The surface that the binder covers on the TIL domain-containing protein from Myxococcota is mixed in character. It has a greasy patch built from loop and strand residues, a pair of basic side chains on neighbouring strand positions, and a short helical stretch with an acidic residue and exposed backbone. The binder is a nanobody (VHH) that meets this surface with all three of its complementarity-determining loops, CDR1 to CDR3. No binding measurement enters this account: the structures and the effects of every mutation are computed. Residues are numbered sequentially along each chain shown, not by an antibody numbering scheme.

Target sequence: MSTSGVIASWITGLSLGLVLAAPACERPATIELGGACTDNAQCKSPADTCMQVAGKQRCTMACAKDRPCPSGYACPVTDPARRDVGSCLVASDVGPDVLRAY

Starting binder sequence: QVQLVESGGGLVQAGGSLRLSCAASGIDLDLSKVAWYRQDPGKQRALVARIYVFSSTEYDDSVKGRFTISRDNAKNTVHLQMNSLKPEDTAVYYCNARVMWSGEEYWGQGTQVTVSS

Predicted complex (target, then binder):
């Protein structure tokens, strides 16, 4: 976490003054694979995506044809409206009939 | 502390029905591969039914069409509906859960099912 002071914004109003735009505090990504989340920035690489898995928002490895899972993993679809994207799970946990993104 | 607690076992006459429940605390069963196993005296536990994380299912041939495994995610519970029970279904039934991603595996204490002829 870092914080820069924000001194009154003058740039878009043509005001003369020092604007110290605080950079968005880059909160450390601390939530590991499977942890509950609200946005991607919370998720620790490589599980850097906060998406719905089994009806709950979790940090996971998102996958698609152009971003496949590592060997030993399958890419089950987690949102039936998004059939081209899934979440990497160990292949033996997925079951034989599950729709896969690729 | 993770716990799996089975319930719903008991004594029933042949042709009857029972509904087993596996309630979990400390883990989310909707993020788990969950199975029911049975154990006969002196034997290894044998798979009866399994439900995968995305709800596809698998059954031992001897129970297909009679047993149904299902999830109740609102109650963090998995059920085994056992219909058309036969004396050979008599066993201790155990709930097993393997948590997605972590791979941790848990067992319940077991519940006795006894089917009288």
């Amino acid at each position: 976490m870092s914080t820069s002071g924000v001194i009154a914004s003058w740039i878009t109003g043509l005001s003369l003054g020092l604007v110290l735009a605080a950079p968005a505090c880059e909160r450390p990504a601390t939530i590991e694979l499977g942890g509950a989340c609200t946005d991607n920035a919370q998720c620790k690489s490589p599980a850097d995506t906060c998406m719905q898995v089994a009806g709950k928002q979790r940090c996971t490895m998102a996958c698609a044809k152009d971003r496949p899972c590592p060997s030993g993993y399958a890419c089950p679809v987690t949102d039936p409206a998004r059939r081209d994207v899934g979440s990497c799970l160990v292949a033996s946990d997925v079951g034989p009939d599950v729709l896969r993104a690729y | 502390q993770v716990q799996l607690v089975e319930s719903g076992g008991g004594l029933v006459q042949a042709g009857g029905s029972l509904r087993l429940s596996c309630a979990a605390s400390g883990i989310d069963l909707d993020l788990s591969k969950v199975a029911w196993y049975r154990q006969d005296p002196g034997k290894q536990r044998a798979l009866v039914a399994r439900i995968y994380v995305f709800s596809s299912t698998e059954y031992d041939d001897s129970v297909k069409g009679r047993f149904t495994i299902s999830r109740d995610n609102a109650k963090n519970t998995v059920h085994l509906q056992m219909n058309s029970l036969k004396p050979e279904d008599t066993a201790v039934y155990y709930c097993n859960a393997r948590v997605m991603w972590s791979g941790e595996e848990y067992w319940g204490q077991g519940t006795q099912v006894t089917v009288s002829s």

In the model of the starting binder, the acidic CDR1 residues D28 and D30 faced the target's basic strand residues: D28 formed salt bridges with K56 and R58, and D30 with K56. Nearby, binder L31 rested against target R58. Binder K33 paired with the target's acidic D93 and hydrogen-bonded to the backbone of S92, while R98 in CDR3 also formed a salt bridge with D93. In CDR2, Y52 covered target D93, V94, G95 and P96, and F54 lay against V53, P76, T78, L89 and V98. In CDR3, M100 touched target V53 and L89, and W101 lay across L33, G34, V53, R58 and L89 while hydrogen-bonding to the backbone of C88. This was the first parent sequence. Each step below altered two positions at once, so an outcome belongs to the pair.

The first step combined D to I at position 28 in CDR1 with F to H at position 54 in CDR2. Predicted binding was weaker, and the parent sequence was kept. D28 had formed salt bridges with target K56 and R58, and F54 had covered V53, P76, T78, L89 and V98. The variant's own contacts could not be modelled reliably. A likely reason is that isoleucine has no charge to offer the two basic residues, while histidine is more polar than the phenylalanine it replaced.

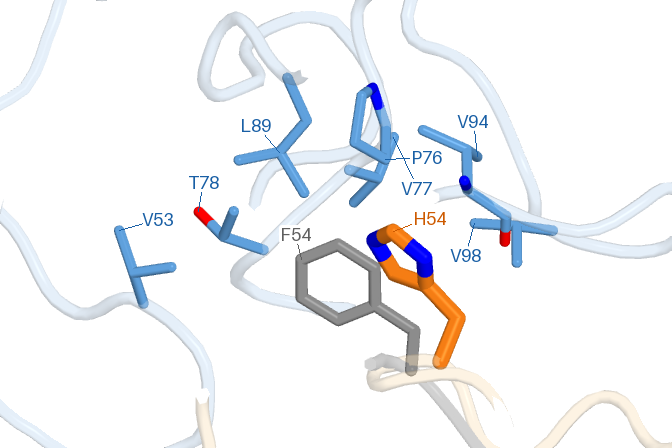
Close-up of F54H laid onto the earlier design's pose, with the old side chain gray, the new one orange and target residues including V53, P76, T78 and L89 blue. Dashes in these pictures mark polar contacts in a single prediction; the text follows the consensus of the predictions, so the two can differ.

In the second step, the mutations were F to S at position 54 and M to F at position 100 in CDR3. The pair gave weaker predicted binding, leaving the parent unchanged. F54 had its broad nonpolar contact with the target, and M100 had touched target V53 and L89. No dependable arrangement emerged for either new side chain. Serine is small and polar, so it probably could not replace the nonpolar cover of F54; the part played by phenylalanine at 100 cannot be separated out.

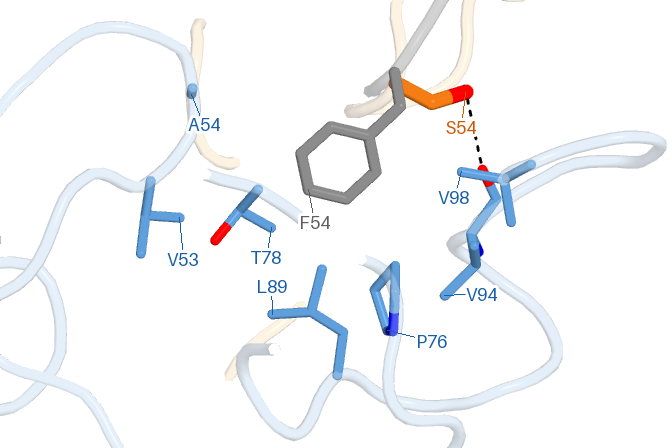
Close-up of F54S with target residues V53, P76, T78, L89 and V98 among those drawn.

The third step took K to H at position 33 in CDR1 and W to V at position 101 in CDR3. Predicted binding became weaker, so neither mutation was carried forward. K33 had supplied a salt bridge to target D93 and a hydrogen bond to the backbone of S92; W101 had spread over L33, G34, V53, R58 and L89 and bonded to the backbone of C88. The replacement contacts remained unresolved. Valine is much smaller than tryptophan and cannot form a side-chain hydrogen bond, which may account for part of the loss.

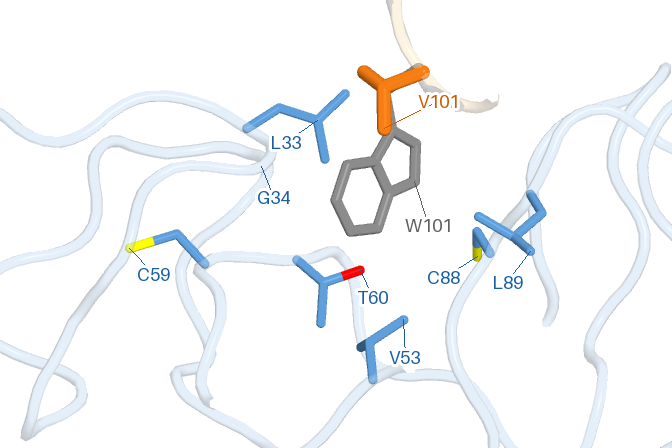
Close-up of W101V laid onto the earlier design's pose, with target residues L33, G34, V53, C88 and L89 among those drawn.

Next came V to N at position 53 in CDR2, together with R to N at position 98 in CDR3. This pair was also predicted to bind more weakly, and the parent stood. V53 had made only marginal contact with target A54, L89 and D93, whereas R98 had formed a salt bridge with D93. The model did not settle on contacts for the two asparagines. Since asparagine is uncharged, loss of the attraction between R98 and D93 is a plausible contributor.

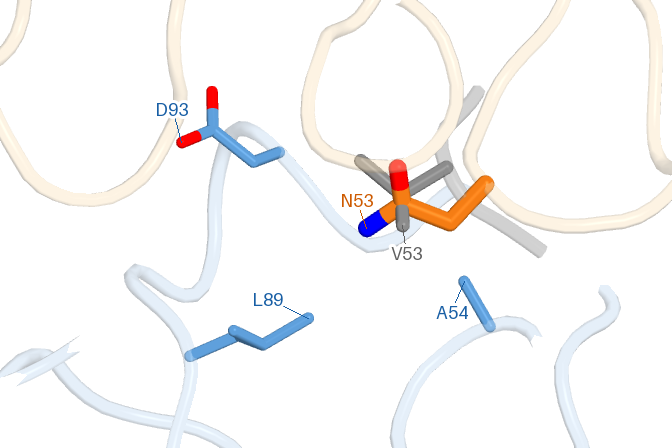
Close-up of V53N laid onto the earlier design's pose, with target residues A54, L89 and D93.

The fifth step placed histidine at two CDR3 positions, R to H at 98 and W to H at 101. Weaker predicted binding followed, and the earlier sequence was retained. The parent's R98 had paired with target D93, while W101 had combined wide contact around L33 and L89 with a hydrogen bond to the C88 backbone. Where the histidines would sit was uncertain. Histidine is smaller than tryptophan and less reliably charged than arginine, so both roles may have suffered.

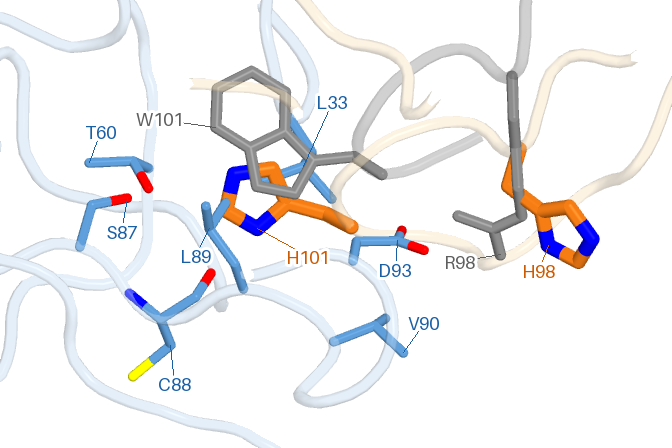
Close-up of R98H and W101H with target residues L33, C88, L89, V90 and D93 among those drawn.

D to I at position 30 in CDR1 was then paired with Y to W at position 52 in CDR2. The predicted result was weaker binding; the parent did not change. D30 had formed a salt bridge with target K56, and Y52 had covered D93, V94, G95 and P96. Neither replacement had a trustworthy modelled contact. Isoleucine cannot replace the negative charge facing K56, a probable cost, but the separate effect of the larger tryptophan is unknown.

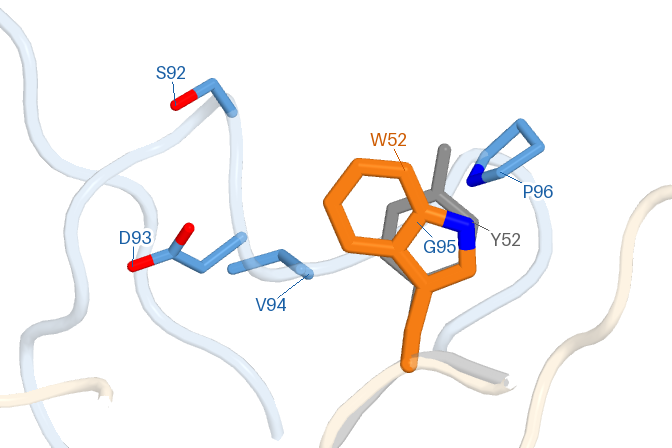
Close-up of Y52W laid onto the earlier design's pose, with target residues S92, D93, V94, G95 and P96.

The seventh step returned to F to H at position 54, now alongside S to K at position 56, also in CDR2. Predicted binding was again weaker, and both mutations were set aside. F54 had provided the nonpolar contact described above, while S56 had only grazed target V94, G95, P96, D97 and V98. The new interface was too uncertain to describe. The added polarity at 54 may have suited the greasy surface poorly; what lysine did at 56 is unclear.

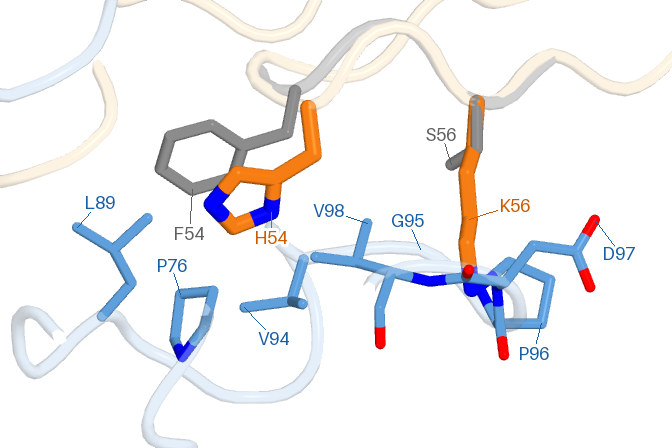
Close-up of F54H and S56K laid onto the earlier design's pose, with target residues P76, L89, V94, P96 and V98 among those drawn.

Y to F at position 52 and R to K at position 98 followed. Predicted binding was about the same, and the parent sequence remained in place. F52 still covered target D93, V94 and G95, though the contact Y52 had made with P96 was gone. K98 made no lasting contact, whereas R98 had formed a salt bridge with D93. Phenylalanine keeps the aromatic ring of tyrosine, which probably explains why most of that contact survived. The contacts alone do not show why losing the salt bridge carried no visible penalty.

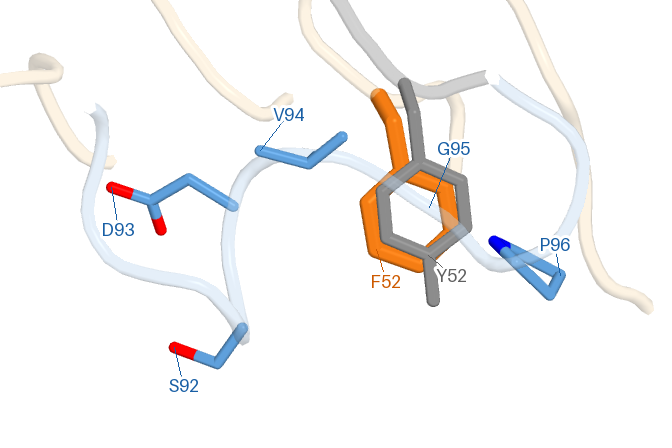
Close-up of Y52F with target residues S92, D93, V94, G95 and P96.

The following step joined Y to H at position 52 with V to I at position 53. It yielded weaker predicted binding, so the parent was kept. Y52 had covered target D93 through P96, while V53 had made slight contact with A54, L89 and D93. The variant's side chains could not be placed with assurance. Histidine is smaller and more polar than tyrosine, so it may have covered this stretch less well; V to I is a modest change in size whose own effect is unknown.

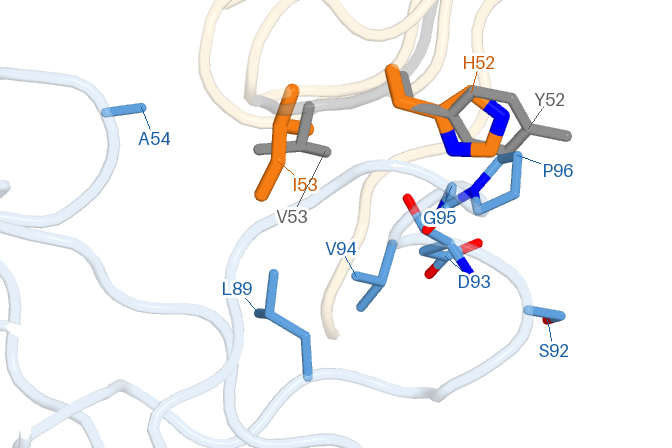
Close-up of Y52H and V53I laid onto the earlier design's pose, with target residues A54, L89, D93, V94 and P96 among those drawn.

In the tenth step, D to S at position 28 accompanied W to V at position 101. Predicted binding was weaker, and the parent sequence stayed as it was. D28 had formed salt bridges with target K56 and R58; W101 had made its wide contact and its hydrogen bond to the C88 backbone. No firm contacts could be assigned to the new residues. Serine carries no charge and valine has far less surface than tryptophan, so either change, or both, could have contributed.

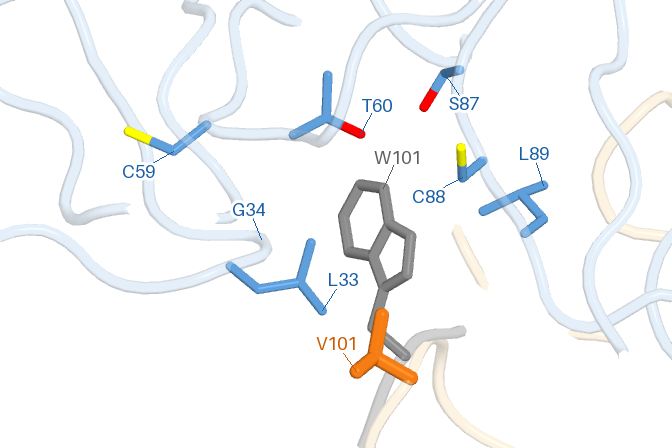
Close-up of W101V laid onto the earlier design's pose, with target residues L33, G34, T60, C88 and L89 among those drawn.

D to V at position 28 was next tried with S to G at position 56. The change left predicted binding weaker, and it was not adopted. D28 had faced the basic K56 and R58 of the target, while S56 had made only light contact along V94 to V98. The resulting contacts were not resolved with confidence. Valine cannot form the salt bridges of aspartate, which offers a simple explanation, although glycine's removal of the serine side chain may also have mattered.

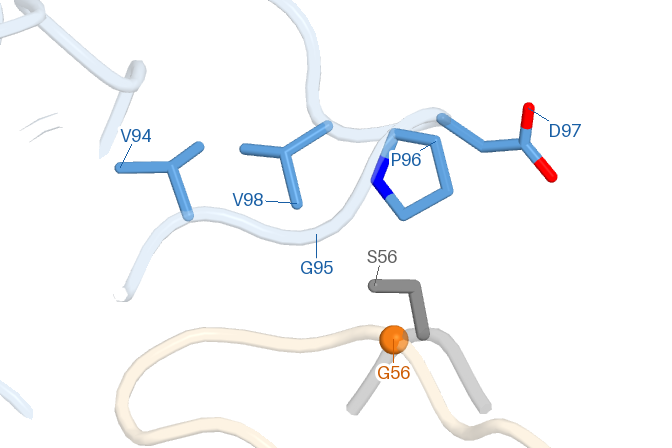
Close-up of S56G with target residues V94, G95, P96, D97 and V98.

The twelfth step brought together Y to K at position 52 and W to F at position 101. Predicted binding was weaker, and the parent was retained. Y52 had covered target D93, V94, G95 and P96, and W101 had joined nonpolar contact to a hydrogen bond with the backbone of C88. The model gave no clear replacement for either set. Phenylalanine is aromatic but cannot make a side-chain hydrogen bond as tryptophan does, a possible part of the loss; the contribution of lysine at 52 is not isolated.

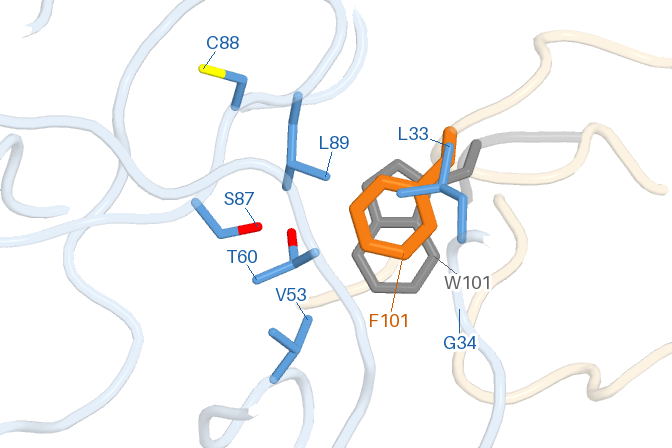
Close-up of W101F with target residues L33, G34, V53, C88 and L89 among those drawn.

Two charged CDR1 residues were then replaced, D to L at position 30 and K to V at position 33. The design was predicted to bind more weakly, and the parent sequence was unchanged. D30 had formed a salt bridge with target K56; K33 had formed one with D93 as well as a hydrogen bond to the S92 backbone. Contacts for L30 and V33 remained indefinite. Both new side chains are uncharged, so losing attraction to oppositely charged target residues is the likeliest reason.

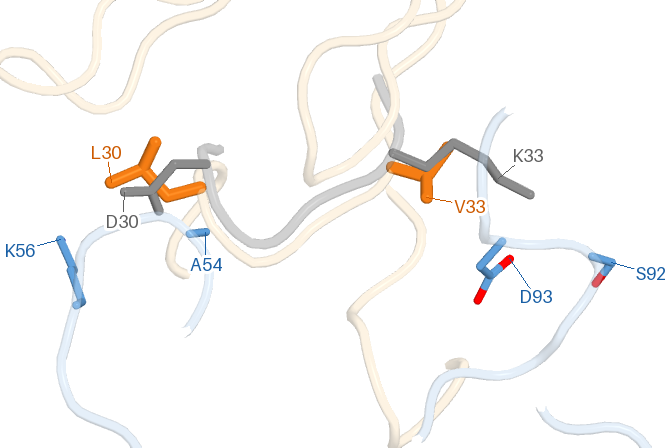
Close-up of D30L and K33V with target residues A54, K56, S92 and D93.

The fourteenth step introduced F to Q at position 54 and S to N at position 56. Predicted binding was far stronger, and this pair became the new parent sequence. F54 had covered V53, P76, T78, L89 and V98; Q54 touched only P76 and L89 but hydrogen-bonded to the backbone of V77. N56 turned the marginal contact of S56 into hydrogen bonds to the backbone of V94 and P96, with contact to V98. Elsewhere, binder V53 gained contact and a backbone-to-backbone hydrogen bond with D93, and M100 reached V90, while W101 lost its bond to the C88 backbone. The new polar side chains may have gained by engaging exposed target backbone, but the pair does not reveal which mutation mattered more.

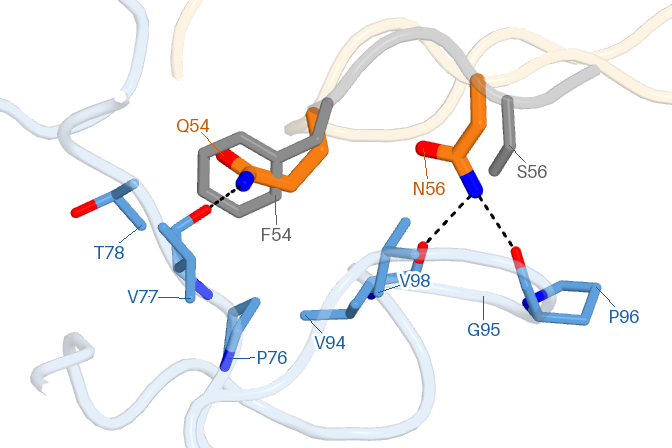
Close-up of F54Q and S56N with target residues P76, V77, V94, P96 and V98 among those drawn.

From that sequence, Q to L at position 54 was combined with M to E at position 100. Predicted binding was again far stronger, and both mutations were carried forward. Q54 had touched P76 and L89 and bonded to the V77 backbone; L54 gave up that bond but covered P76, T78 and L89. E100 kept the contacts of M100 with L89, V90 and D93 and added a hydrogen bond to the backbone of V90, despite lying near the like-charged D93. Binder K33 also gained contact with D93, and W101 reached T60 and recovered its bond to the C88 backbone. Leucine's nonpolar character probably suits its neighbours, and the new bond from E100 may outweigh the charge repulsion, but the two effects cannot be separated.

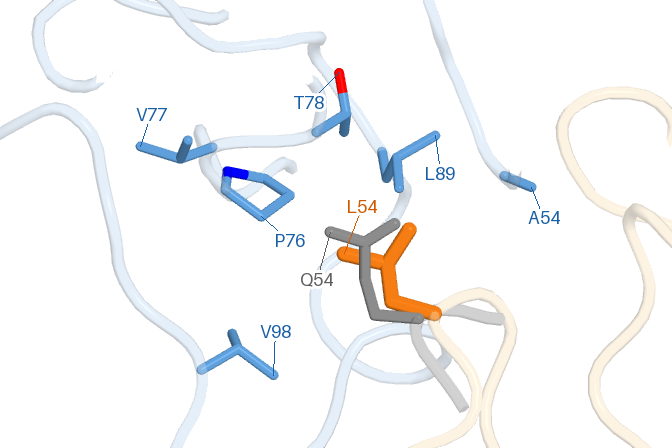
Close-up of Q54L with target residues P76, V77, T78, L89 and V98 among those drawn.

D to E at position 30 and Y to L at position 52 were tested on the updated parent. Predicted binding was far weaker, and neither was kept. D30 now formed salt bridges with both K56 and R58, while Y52 still covered D93, V94, G95 and P96. The altered interface could not be modelled convincingly. Glutamate preserves the negative charge, so charge alone does not explain the drop; its longer side chain or the loss of tyrosine's aromatic ring may be involved.

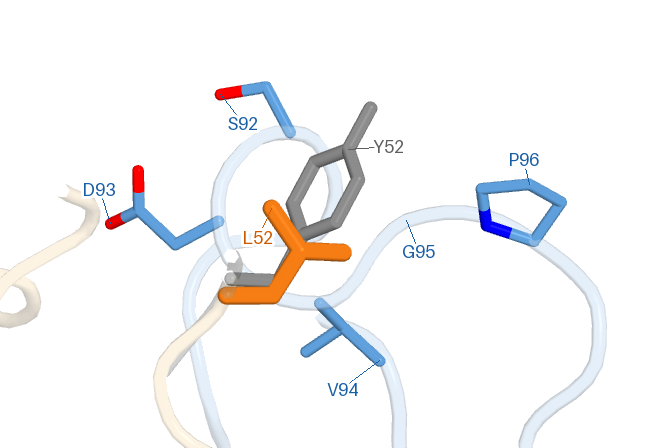
Close-up of Y52L laid onto the earlier design's pose, with target residues S92, D93, V94, G95 and P96.

The next mutations were Y to M at position 52 and E to D at position 100. The outcome was far weaker predicted binding, with the parent preserved. Y52 had covered the D93 to P96 stretch, and E100 had touched L89, V90 and D93 while hydrogen-bonding to the V90 backbone. Neither M52 nor D100 yielded a reliable set of contacts. Aspartate is shorter than glutamate and methionine lacks an aromatic ring, so one or both contacts may have been compromised.

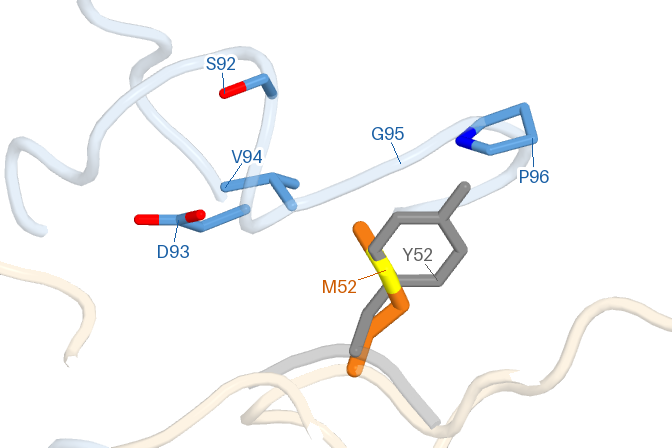
Close-up of Y52M laid onto the earlier design's pose, with target residues S92, D93, V94, G95 and P96.

The eighteenth step changed L to M at position 31 in CDR1 and L to V at position 54. Predicted binding was far weaker, and the parent sequence was left intact. L31 had rested against target R58, and L54 had covered P76, T78 and L89. The model offered no secure contacts for the variant. Valine is nonpolar but smaller than leucine, so reduced cover at 54 is one possible reason; the effect of methionine at 31 remains open.

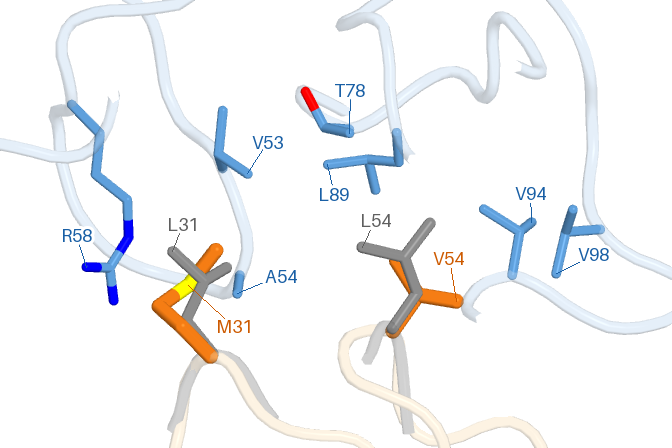
Close-up of L31M and L54V laid onto the earlier design's pose, with target residues R58, T78, L89 and V98 among those drawn.

With all steps told, the best design was the parent sequence reached at the fifteenth, which carries L54, N56 and E100 in place of the starting F54, S56 and M100. Its predicted binding was far stronger than that of the starting binder, and its interface was modelled with confidence.

Final binder sequence: QVQLVESGGGLVQAGGSLRLSCAASGIDLDLSKVAWYRQDPGKQRALVARIYVLSNTEYDDSVKGRFTISRDNAKNTVHLQMNSLKPEDTAVYYCNARVEWSGEEYWGQGTQVTVSS

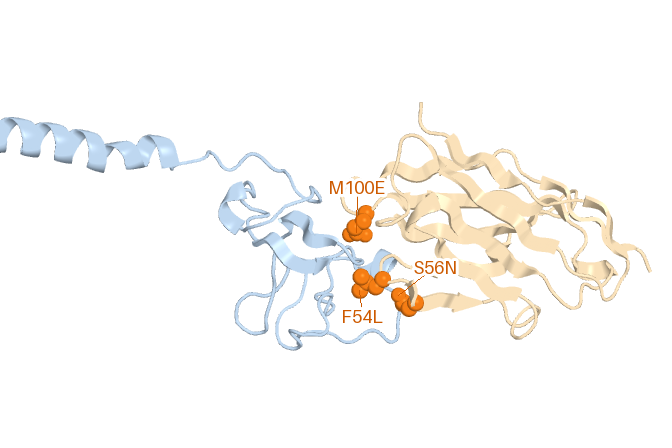
The whole final complex, with the target pale blue, the binder pale orange and the side chains that differ from the start shown as orange spheres.

Taken together, the predictions favor a binder that matches charge at the edges of this site and places well-sized nonpolar side chains over its greasy centre. Facing target K56 and R58, they favor aspartate at position 30. Uncharged replacements there accompanied weaker predicted binding, and even glutamate came with a large loss, though always beside another mutation. Aspartate at 28 was likewise favored over I, S or V in the starting background, but it is not among the contacts of the final model, so its continuing role is uncertain. Facing target D93, lysine at 33 appears preferable to H or V. Arginine at 98 also suits that acidic residue, yet R to K alongside Y to F at 52 cost nothing visible, so this position may be more tolerant.

Position 52 seems to want a flat aromatic side chain over D93 to P96. Tyrosine was retained, and phenylalanine was tolerated in its pair; H, K, L and M all accompanied losses, as did the bulkier W. Tryptophan at 101 is the most consistent preference in CDR3: V, H and F each came with weaker predicted binding, in line with its combination of broad contact and a hydrogen bond to the C88 backbone.

At 54, leucine is favored near P76, T78 and L89, while H, S and the smaller V are best avoided. Glutamine was part of one large gain, so polarity there is not excluded. Asparagine at 56 is favored for its bonds to the backbone of V94 and P96, and glutamate at 100 for its bond to the backbone of V90, although neither was tested alone. Aspartate at 100 should not be assumed equivalent. Changes at 31 and 53 also accompanied losses, so L31 and V53 are sensible to keep, with their separate contributions still unresolved.